# Minibinder design against a bacterial UPF0033 domain-containing protein

Target sequence: MSEFNQELDATGLNCPLPILRCKKAMNGMEVGEVIKVIATDPGAVKDFEAYCNQTGHELLSSGEEDGKFAFLIKKN

Starting binder sequence: GSEEEAVKAIFEEVKKMIEGGASAKDALKFILKIAKENPGNPVVRIAVIRLTIYVLENTGDDDFDEEEED

Co-folded model of the target and the binder:
Amino acid sequence: MSEFNQELDATGLNCPLPILRCKKAMNGMEVGEVIKVIATDPGAVKDFEAYCNQTGHELLSSGEEDGKFAFLIKKN
Amino acid sequence: GSEEEAVKAIFEEVKKMIEGGASAKDALKFILKIAKENPGNPVVRIAVIRLTIYVLENTGDDDFDEEEED
Repeated sequence: MSEFNQELDATGLNCPLPILRCKKAMNGMEVGEVIKVIATDPGAVKDFEAYCNQTGHELLSSGEEDGKFAFLIKKN
Repeated sequence: GSEEEAVKAIFEEVKKMIEGGASAKDALKFILKIAKENPGNPVVRIAVIRLTIYVLENTGDDDFDEEEED
């Protein structure tokens, strides 16, 4: 299920801007909420893995949608 | 490895910037410079991500936005 509370369009952004935007958006979220991030940089997969590992947020899913990369991240 | 030592030195430099009162904007600009000088280096890319998170967690998101990387 692709359920999420917030959505972030990070398409066209290069390292580290998708992470910066995602962190800023998540600061406004409640614990337990989920953000969907859409990115076009193929390096974003490893970037968001590192982000979740460092922050403690949960990477619920990562995958490709319509030629882009989509991530679901739960705020812990 | 010497790459690991270089990354450690960059982390220490950024920590010193923050402890010395540098803004998130100034620290992120330094981090972006490191990324631009090392394109395609996977070790540096991960360090850039970790440093970005560190800066944002220790400075409170001082109005920095990608529009200012220009």

All structures and outcomes here were computed, so the verdicts reflect predicted interfaces rather than measured affinities.

## 1. Positions 32, 49 and 69

The first mutant had methionine in place of the binder's Leu32, valine in place of Ile49 and asparagine in place of Glu69. Leu32 had rested on target Pro16, Ile49 on Pro16, Ile19 and Asp47, and Glu69 had grazed Leu17. The combination was predicted to enhance affinity and became the parent, the design on which further mutants were built.

Met32 stayed on target Pro16, Val49 traded Pro16 for Tyr51, and Asn69 brushed Leu13. Binder helix 3 also gained packing elsewhere, suggesting a closer fit, though no single substitution could be credited.

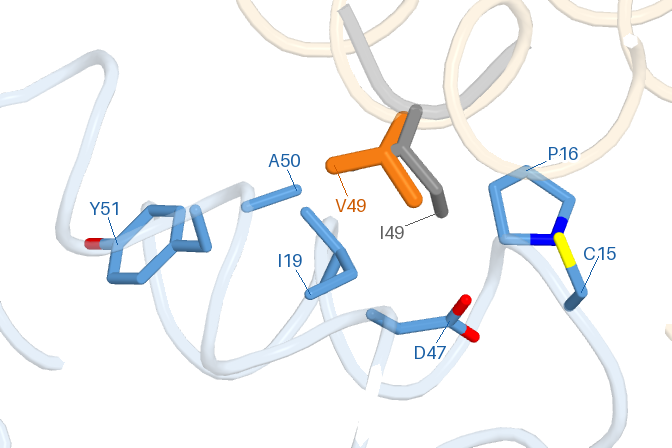
Valine in place of binder Ile49 near target Ile19, Asp47 and Tyr51, with the old side chain gray, the new one orange and target residues blue. In every panel, a dashed line is a polar contact in that particular model; the text goes by what most predictions agree on, which may be fewer bonds.

## 2. Positions 49 and 50

Proline went in place of Val49, which lay against target Ile19, Asp47 and Tyr51, and threonine in place of Arg50, which hydrogen-bonded to target Gln54. Predicted affinity decreased sharply.

No reliable bound structure emerged. Proline lacks a backbone NH and may have distorted helix 3, although losing the arginine could also have contributed.

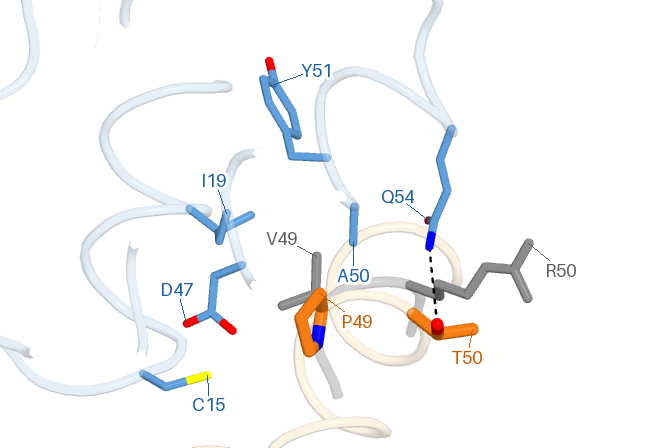
Proline and threonine in place of binder Val49 and Arg50, with target Ile19, Asp47, Tyr51 and Gln54.

## 3. Positions 45, 46 and 64

This mutant carried leucine in place of Arg45, phenylalanine in place of Ile46 and arginine in place of Phe64. Arg45 had formed salt bridges with target Asp41 and Asp47, Ile46 had touched target Lys46 and Ala50, and Phe64 had covered Leu20. The modelled interface was far less stable.

The binder could not be placed with confidence. A charge beside the nonpolar target Leu20 was one plausible cause, but the substitutions could not be separated.

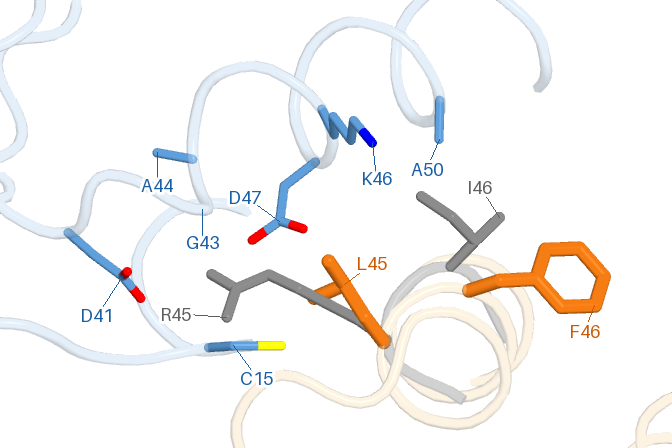
Leucine and phenylalanine in place of binder Arg45 and Ile46, laid onto the parent's pose near target Asp41, Asp47 and Ala50.

## 4. Positions 45 and 68

Leucine in place of Arg45, the partner of target Asp41 and Asp47, was paired with tryptophan in place of Glu68, which skimmed target Leu17. Once these were introduced, the design became a much weaker binder in the prediction.

Leu45 lay against target Lys46 and Asp47, and Trp68 against Leu17, while binder Val48 left target Cys15 and Pro16. Either new hydrophobic contact may have pulled the binder out of position.

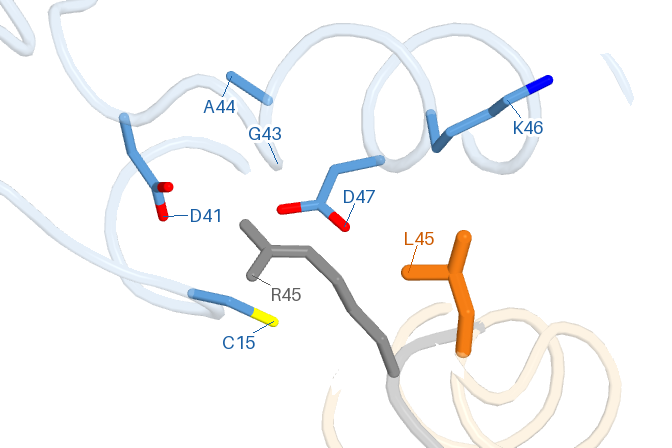
Leucine in place of binder Arg45, with target Cys15, Asp41, Lys46 and Asp47.

## 5. Positions 56 and 67

Methionine was put in place of Leu56, which sat on target Leu20 and Lys23, and isoleucine in place of Glu67, which had no lasting contact in the parent. Interaction with the target was predicted to be favoured, and both substitutions were kept.

Met56 additionally reached target Lys24, while Ile67 lay on Leu17 and hydrogen-bonded through the backbone to Arg21. Binder Glu57 and Asp65 gained salt bridges to target Lys23 and Lys24. Together the changes probably anchored the binder's acidic tail along this basic target helix.

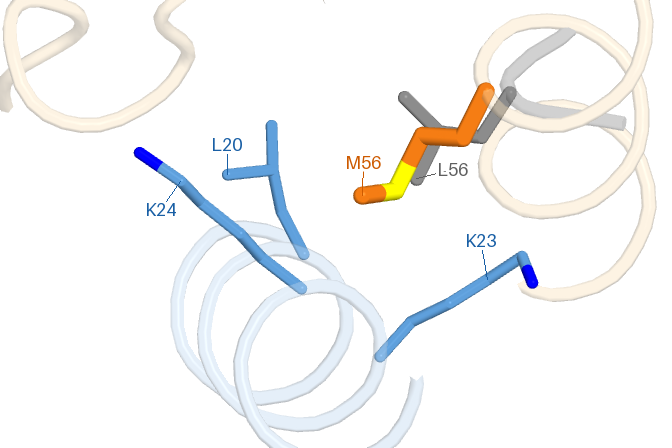
Methionine in place of binder Leu56, with target Leu20, Lys23 and Lys24.

## 6. Position 46

Lysine went in place of Ile46, which by then only grazed target Ala50. Predicted engagement with the target was preserved, and the parent was retained.

The lysine made the same marginal contact, suggesting that this side chain lay at the rim, where a charge could stay solvated.

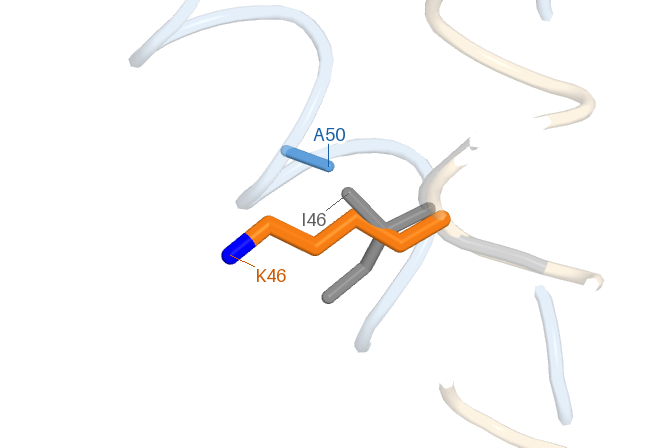
Lysine in place of binder Ile46, with target Ala50.

## 7. Position 68

This mutant had leucine in place of Glu68, which only brushed target Leu17. The substitution was predicted to reduce affinity.

Leu68 settled on target Leu17 and Leu20, but binder Ile67 lost its hold on Leu17 and Arg21, and Asn69 lost its hydrogen bond to the Gly12 backbone. The leucine seemed to compete with its neighbour for the same patch, displacing the tail.

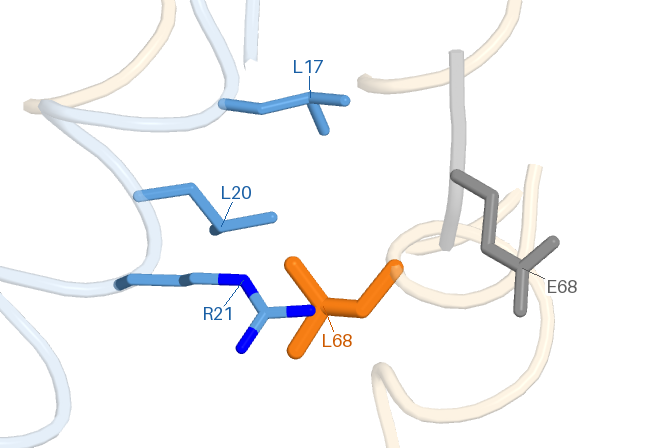
Leucine in place of binder Glu68, with target Leu17, Leu20 and Arg21.

## 8. Positions 53 and 64

Leucine was introduced in place of both Ile53, which touched target Lys23, Tyr51 and Gln54, and Phe64, which covered Leu20. Computed affinity was maintained, and neither substitution was adopted.

Both leucines reproduced the old contacts. Position 64 apparently did not need an aromatic ring if enough nonpolar bulk remained.

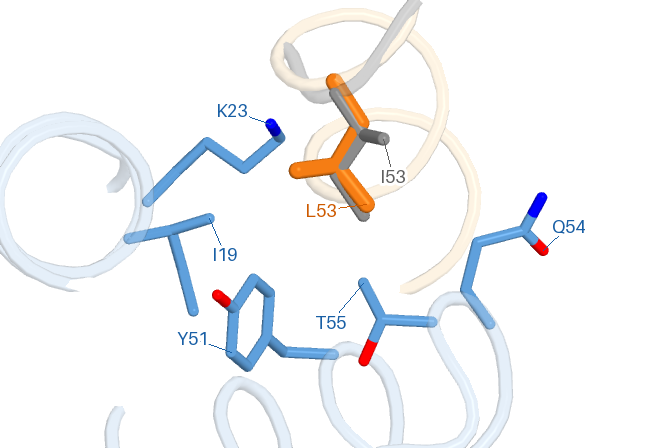
Leucine in place of binder Ile53, with target Lys23, Tyr51 and Gln54.

## 9. Positions 32, 67 and 69

The substitutions were arginine in place of Met32, alanine in place of Ile67 and aspartate in place of Asn69. Met32 had spanned target Pro16 and Leu17, Ile67 had held Leu17 and Arg21, and Asn69 had hydrogen-bonded to the backbone of Gly12 and Asn14. The predicted interface was less stable.

Arg32 kept only target Pro16, and neither Ala67 nor Asp69 held a steady contact. Uncovering Leu17 and releasing the end of the tail probably both contributed.

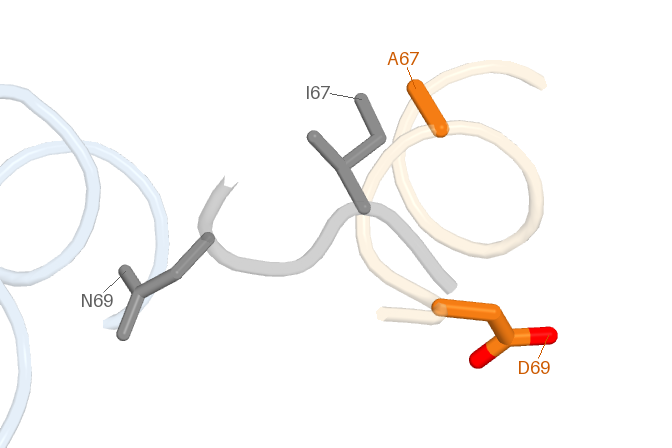
Aspartate and alanine in place of binder Asn69 and Ile67, with the parent laid onto the new pose and no target residue close enough to draw.

## 10. Position 57

Tyrosine went in place of Glu57, which formed a salt bridge with target Lys23. With it, the design became a weaker binder in the model.

Tyr57 leaned on target Lys23 and Thr55, but the ion pair was gone, and binder Val49 and Thr52 lost some packing. Ring contacts seemed a poor exchange for a complementary charge.

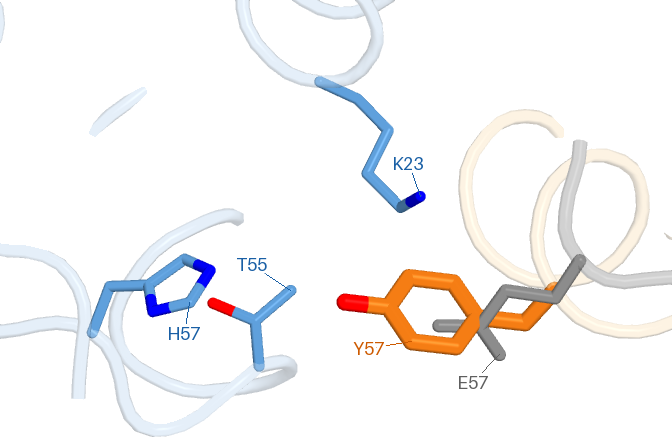
Tyrosine in place of binder Glu57, with target Lys23 and Thr55.

## 11. Position 45

This mutant had glutamate in place of Arg45, which touched target Cys15 and Gly43 and paired with Asp41 and Asp47. The predicted interaction was essentially unaffected, and the parent stood.

Glu45 lost those contacts and sat near the like charge of target Asp47, so the contacts did not explain the result. The salt bridges appeared dispensable, making their loss alone an unlikely explanation for mutants 3 and 4.

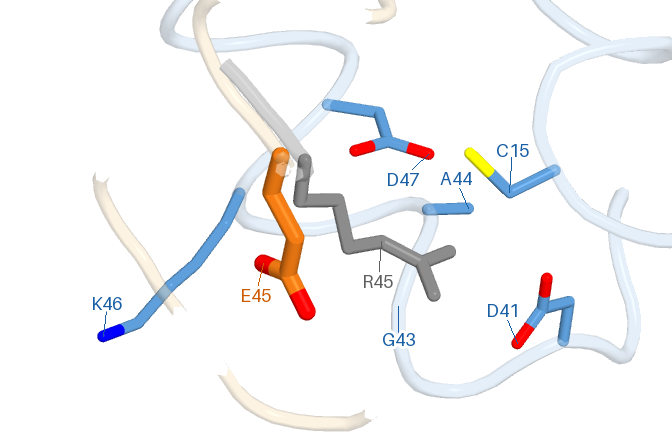
Glutamate in place of binder Arg45, with target Cys15, Asp41, Gly43 and Asp47.

## 12. Positions 53 and 57

Arginine in place of Ile53, which lay on target Lys23, Tyr51 and Gln54, came with aspartate in place of Glu57, the partner of Lys23. Modelled engagement was enhanced, and this mutant became the parent.

Arg53 kept the packing, reached target Thr55 and hydrogen-bonded to Gln54, while Asp57 preserved the salt bridge. Binder Ile46 and Arg50 gained backbone hydrogen bonds to target Gln54. A long side chain with a polar tip plausibly suited this partly polar surface, though the aspartate may have shared the credit.

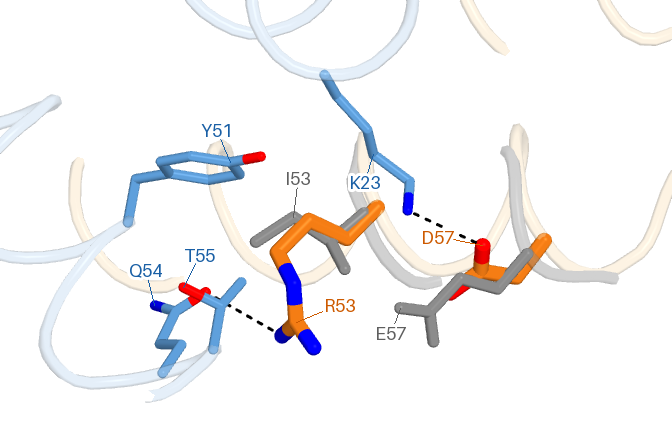
Arginine and aspartate in place of binder Ile53 and Glu57, with target Lys23, Tyr51, Gln54 and Thr55.

## 13. Positions 32 and 46

Arginine was put in place of Met32, which covered target Pro16 and Leu17, and threonine in place of Ile46, which had a backbone hydrogen bond to Gln54. The pair was predicted to reduce affinity.

Thr46 kept that bond, but Arg32 again missed target Leu17, and binder Val48 and Ile67 lost contacts with target Pro16 and Arg21. A charge on this nonpolar patch was the likelier cause, although it was not tested alone.

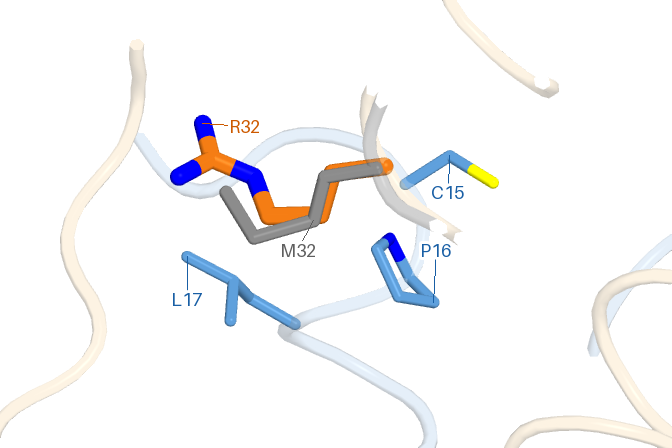
Arginine in place of binder Met32, with target Cys15, Pro16 and Leu17.

## 14. Positions 49, 53 and 62

This mutant had histidine in place of Val49, serine in place of Arg53 and glutamine in place of Asp62. Val49 had nestled among target Ile19, Asp47, Ala50, Tyr51 and Gln54, Arg53 had engaged Lys23, Tyr51, Gln54 and Thr55, and Asp62 had grazed Lys24. Predicted affinity decreased.

His49 touched target Pro16, Ile19 and Asp47, Ser53 reached only Lys23, and the hydrogen bonds to Gln54 vanished. A backbone bond between Gln62 and target Lys24 apparently could not offset the retreat from Tyr51 and Gln54.

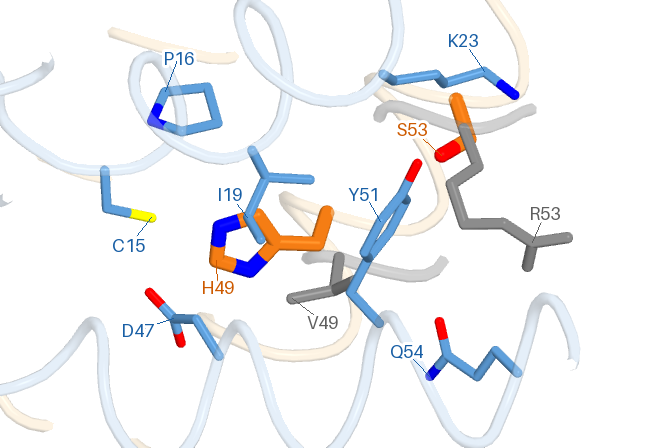
Histidine and serine in place of binder Val49 and Arg53, with target Ile19, Lys23, Tyr51 and Gln54.

## 15. Position 62

Proline went in place of Asp62, which had only slight contact with target Lys24. The computed interface was about as stable as before, and the substitution was not kept.

Pro62 had no consistent partner. This loop position seemed to contribute little and to tolerate a constrained backbone.

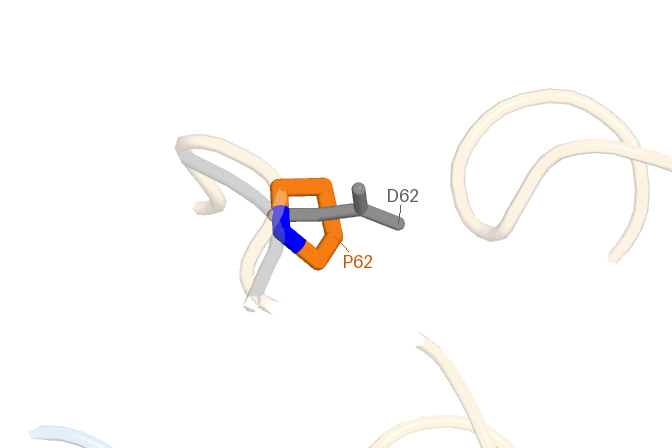
Proline in place of binder Asp62, with no target residue close enough to draw.

## 16. Position 28

Methionine was introduced in place of Leu28, which reached from helix 2 to target Leu20. The design became a tighter binder in the prediction and was carried forward.

Met28 touched the same residue, while binder Thr52 lost contact with target Pro16. The contacts did not account for the gain, though the more flexible side chain may have fitted better.

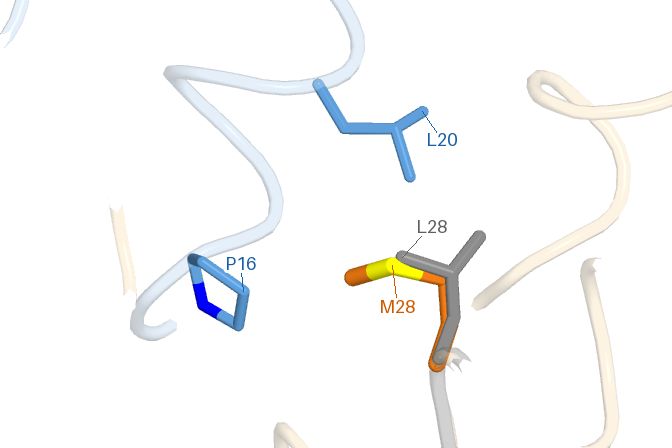
Methionine in place of binder Leu28, with target Pro16 and Leu20.

## 17. Position 62

Histidine went in place of Asp62, which in this parent had a backbone hydrogen bond to target Lys24. Interaction was predicted to be unaffected, so the parent remained.

His62 made no lasting contact, suggesting that the bond had been worth little.

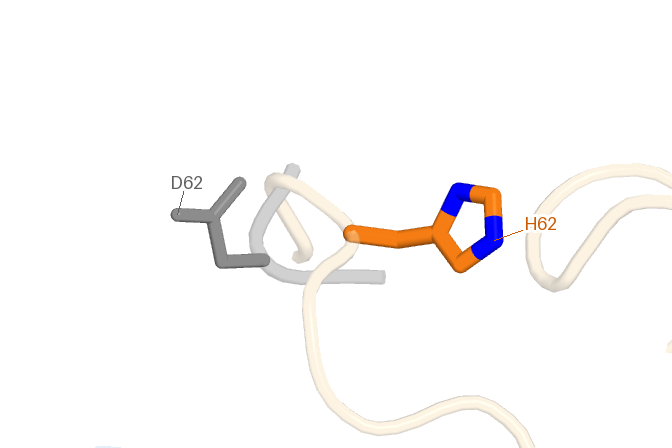
Histidine in place of binder Asp62, with no target residue close enough to draw.

## 18. Positions 33 and 68

This mutant had arginine in place of Lys33, which had no steady target partner, and proline in place of Glu68, which skimmed target Leu17. Predicted engagement was severely impaired.

Neither position changed its own contacts, but binder Asp65 and Ile67 lost their backbone hydrogen bonds to target Arg21, and Asn69 stopped packing on Asn14 and touched Leu17. Proline probably reshaped the tail, although an effect of Arg33 could not be excluded.

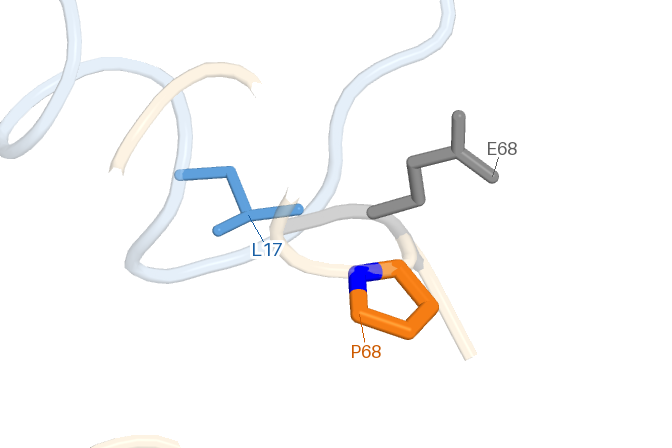
Proline in place of binder Glu68, with target Leu17.

## 19. Positions 64 and 67

Alanine was put in place of both Phe64, which covered target Leu20, and Ile67, which held Leu17 and Arg21. The pair was predicted to reduce affinity greatly.

Ala64 still touched target Leu20, but Ala67 came away, and binder Asp65 and Asn69 lost hydrogen bonds to target Arg21 and Gly12. Small side chains seemed unable to hold the tail down.

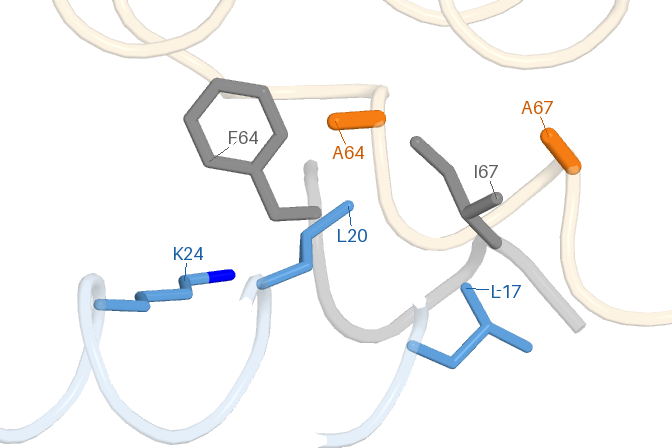
Alanine in place of binder Phe64 and Ile67, with target Leu17, Leu20 and Lys24.

## The final design and the target's preferences

The best design was mutant 16, which also carried the substitutions of mutants 1, 5 and 12. Its interface was modelled with confidence, and it was predicted to bind far better than the starting design.

Final binder sequence: GSEEEAVKAIFEEVKKMIEGGASAKDAMKFIMKIAKENPGNPVVRIAVVRLTRYVMDNTGDDDFDEIEND

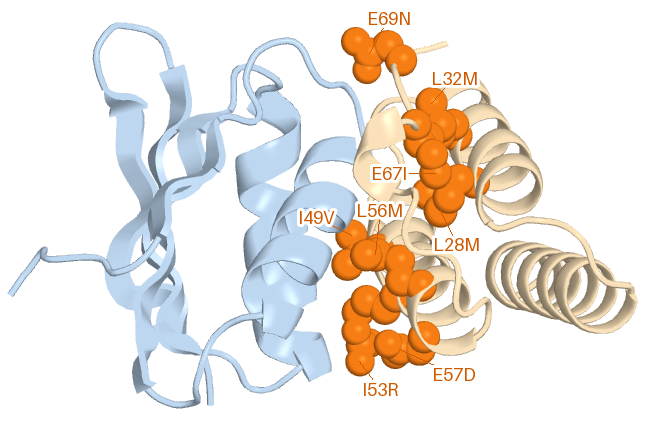
The final complex, with the target pale blue, the binder pale orange and side chains that differ from the start as orange spheres.

The predictions favoured nonpolar cover for target Pro16, Leu17 and Leu20, supplied by binder Met28, Met32, Met56, Ile67 and phenylalanine or leucine at 64. On helix 3, they favoured a compact valine at 49 against target Ile19 and Tyr51, a long arginine at 53 reaching target Gln54, and an acid at 57 facing target Lys23. In the tail, Asp65 paired with target Arg21 and Lys24, and Asn69 bonded to the target backbone at Gly12 and Asn14. Binder position 62 was tolerant, as were 45 to glutamate and 46 to lysine.

The clearest substitutions to avoid, each tested alone, were tyrosine at binder position 57 and leucine at 68; every mutant that replaced Glu68 fared worse. Only in combinations did the predictions also disfavour arginine at 32 or 64, leucine at 45, proline or histidine at 49, serine at 53, and alanine at 64 or 67. Overall, they favoured side chains that covered the target's nonpolar patch while leaving the neighbouring hydrogen bonds of the tail and helix 3 in place.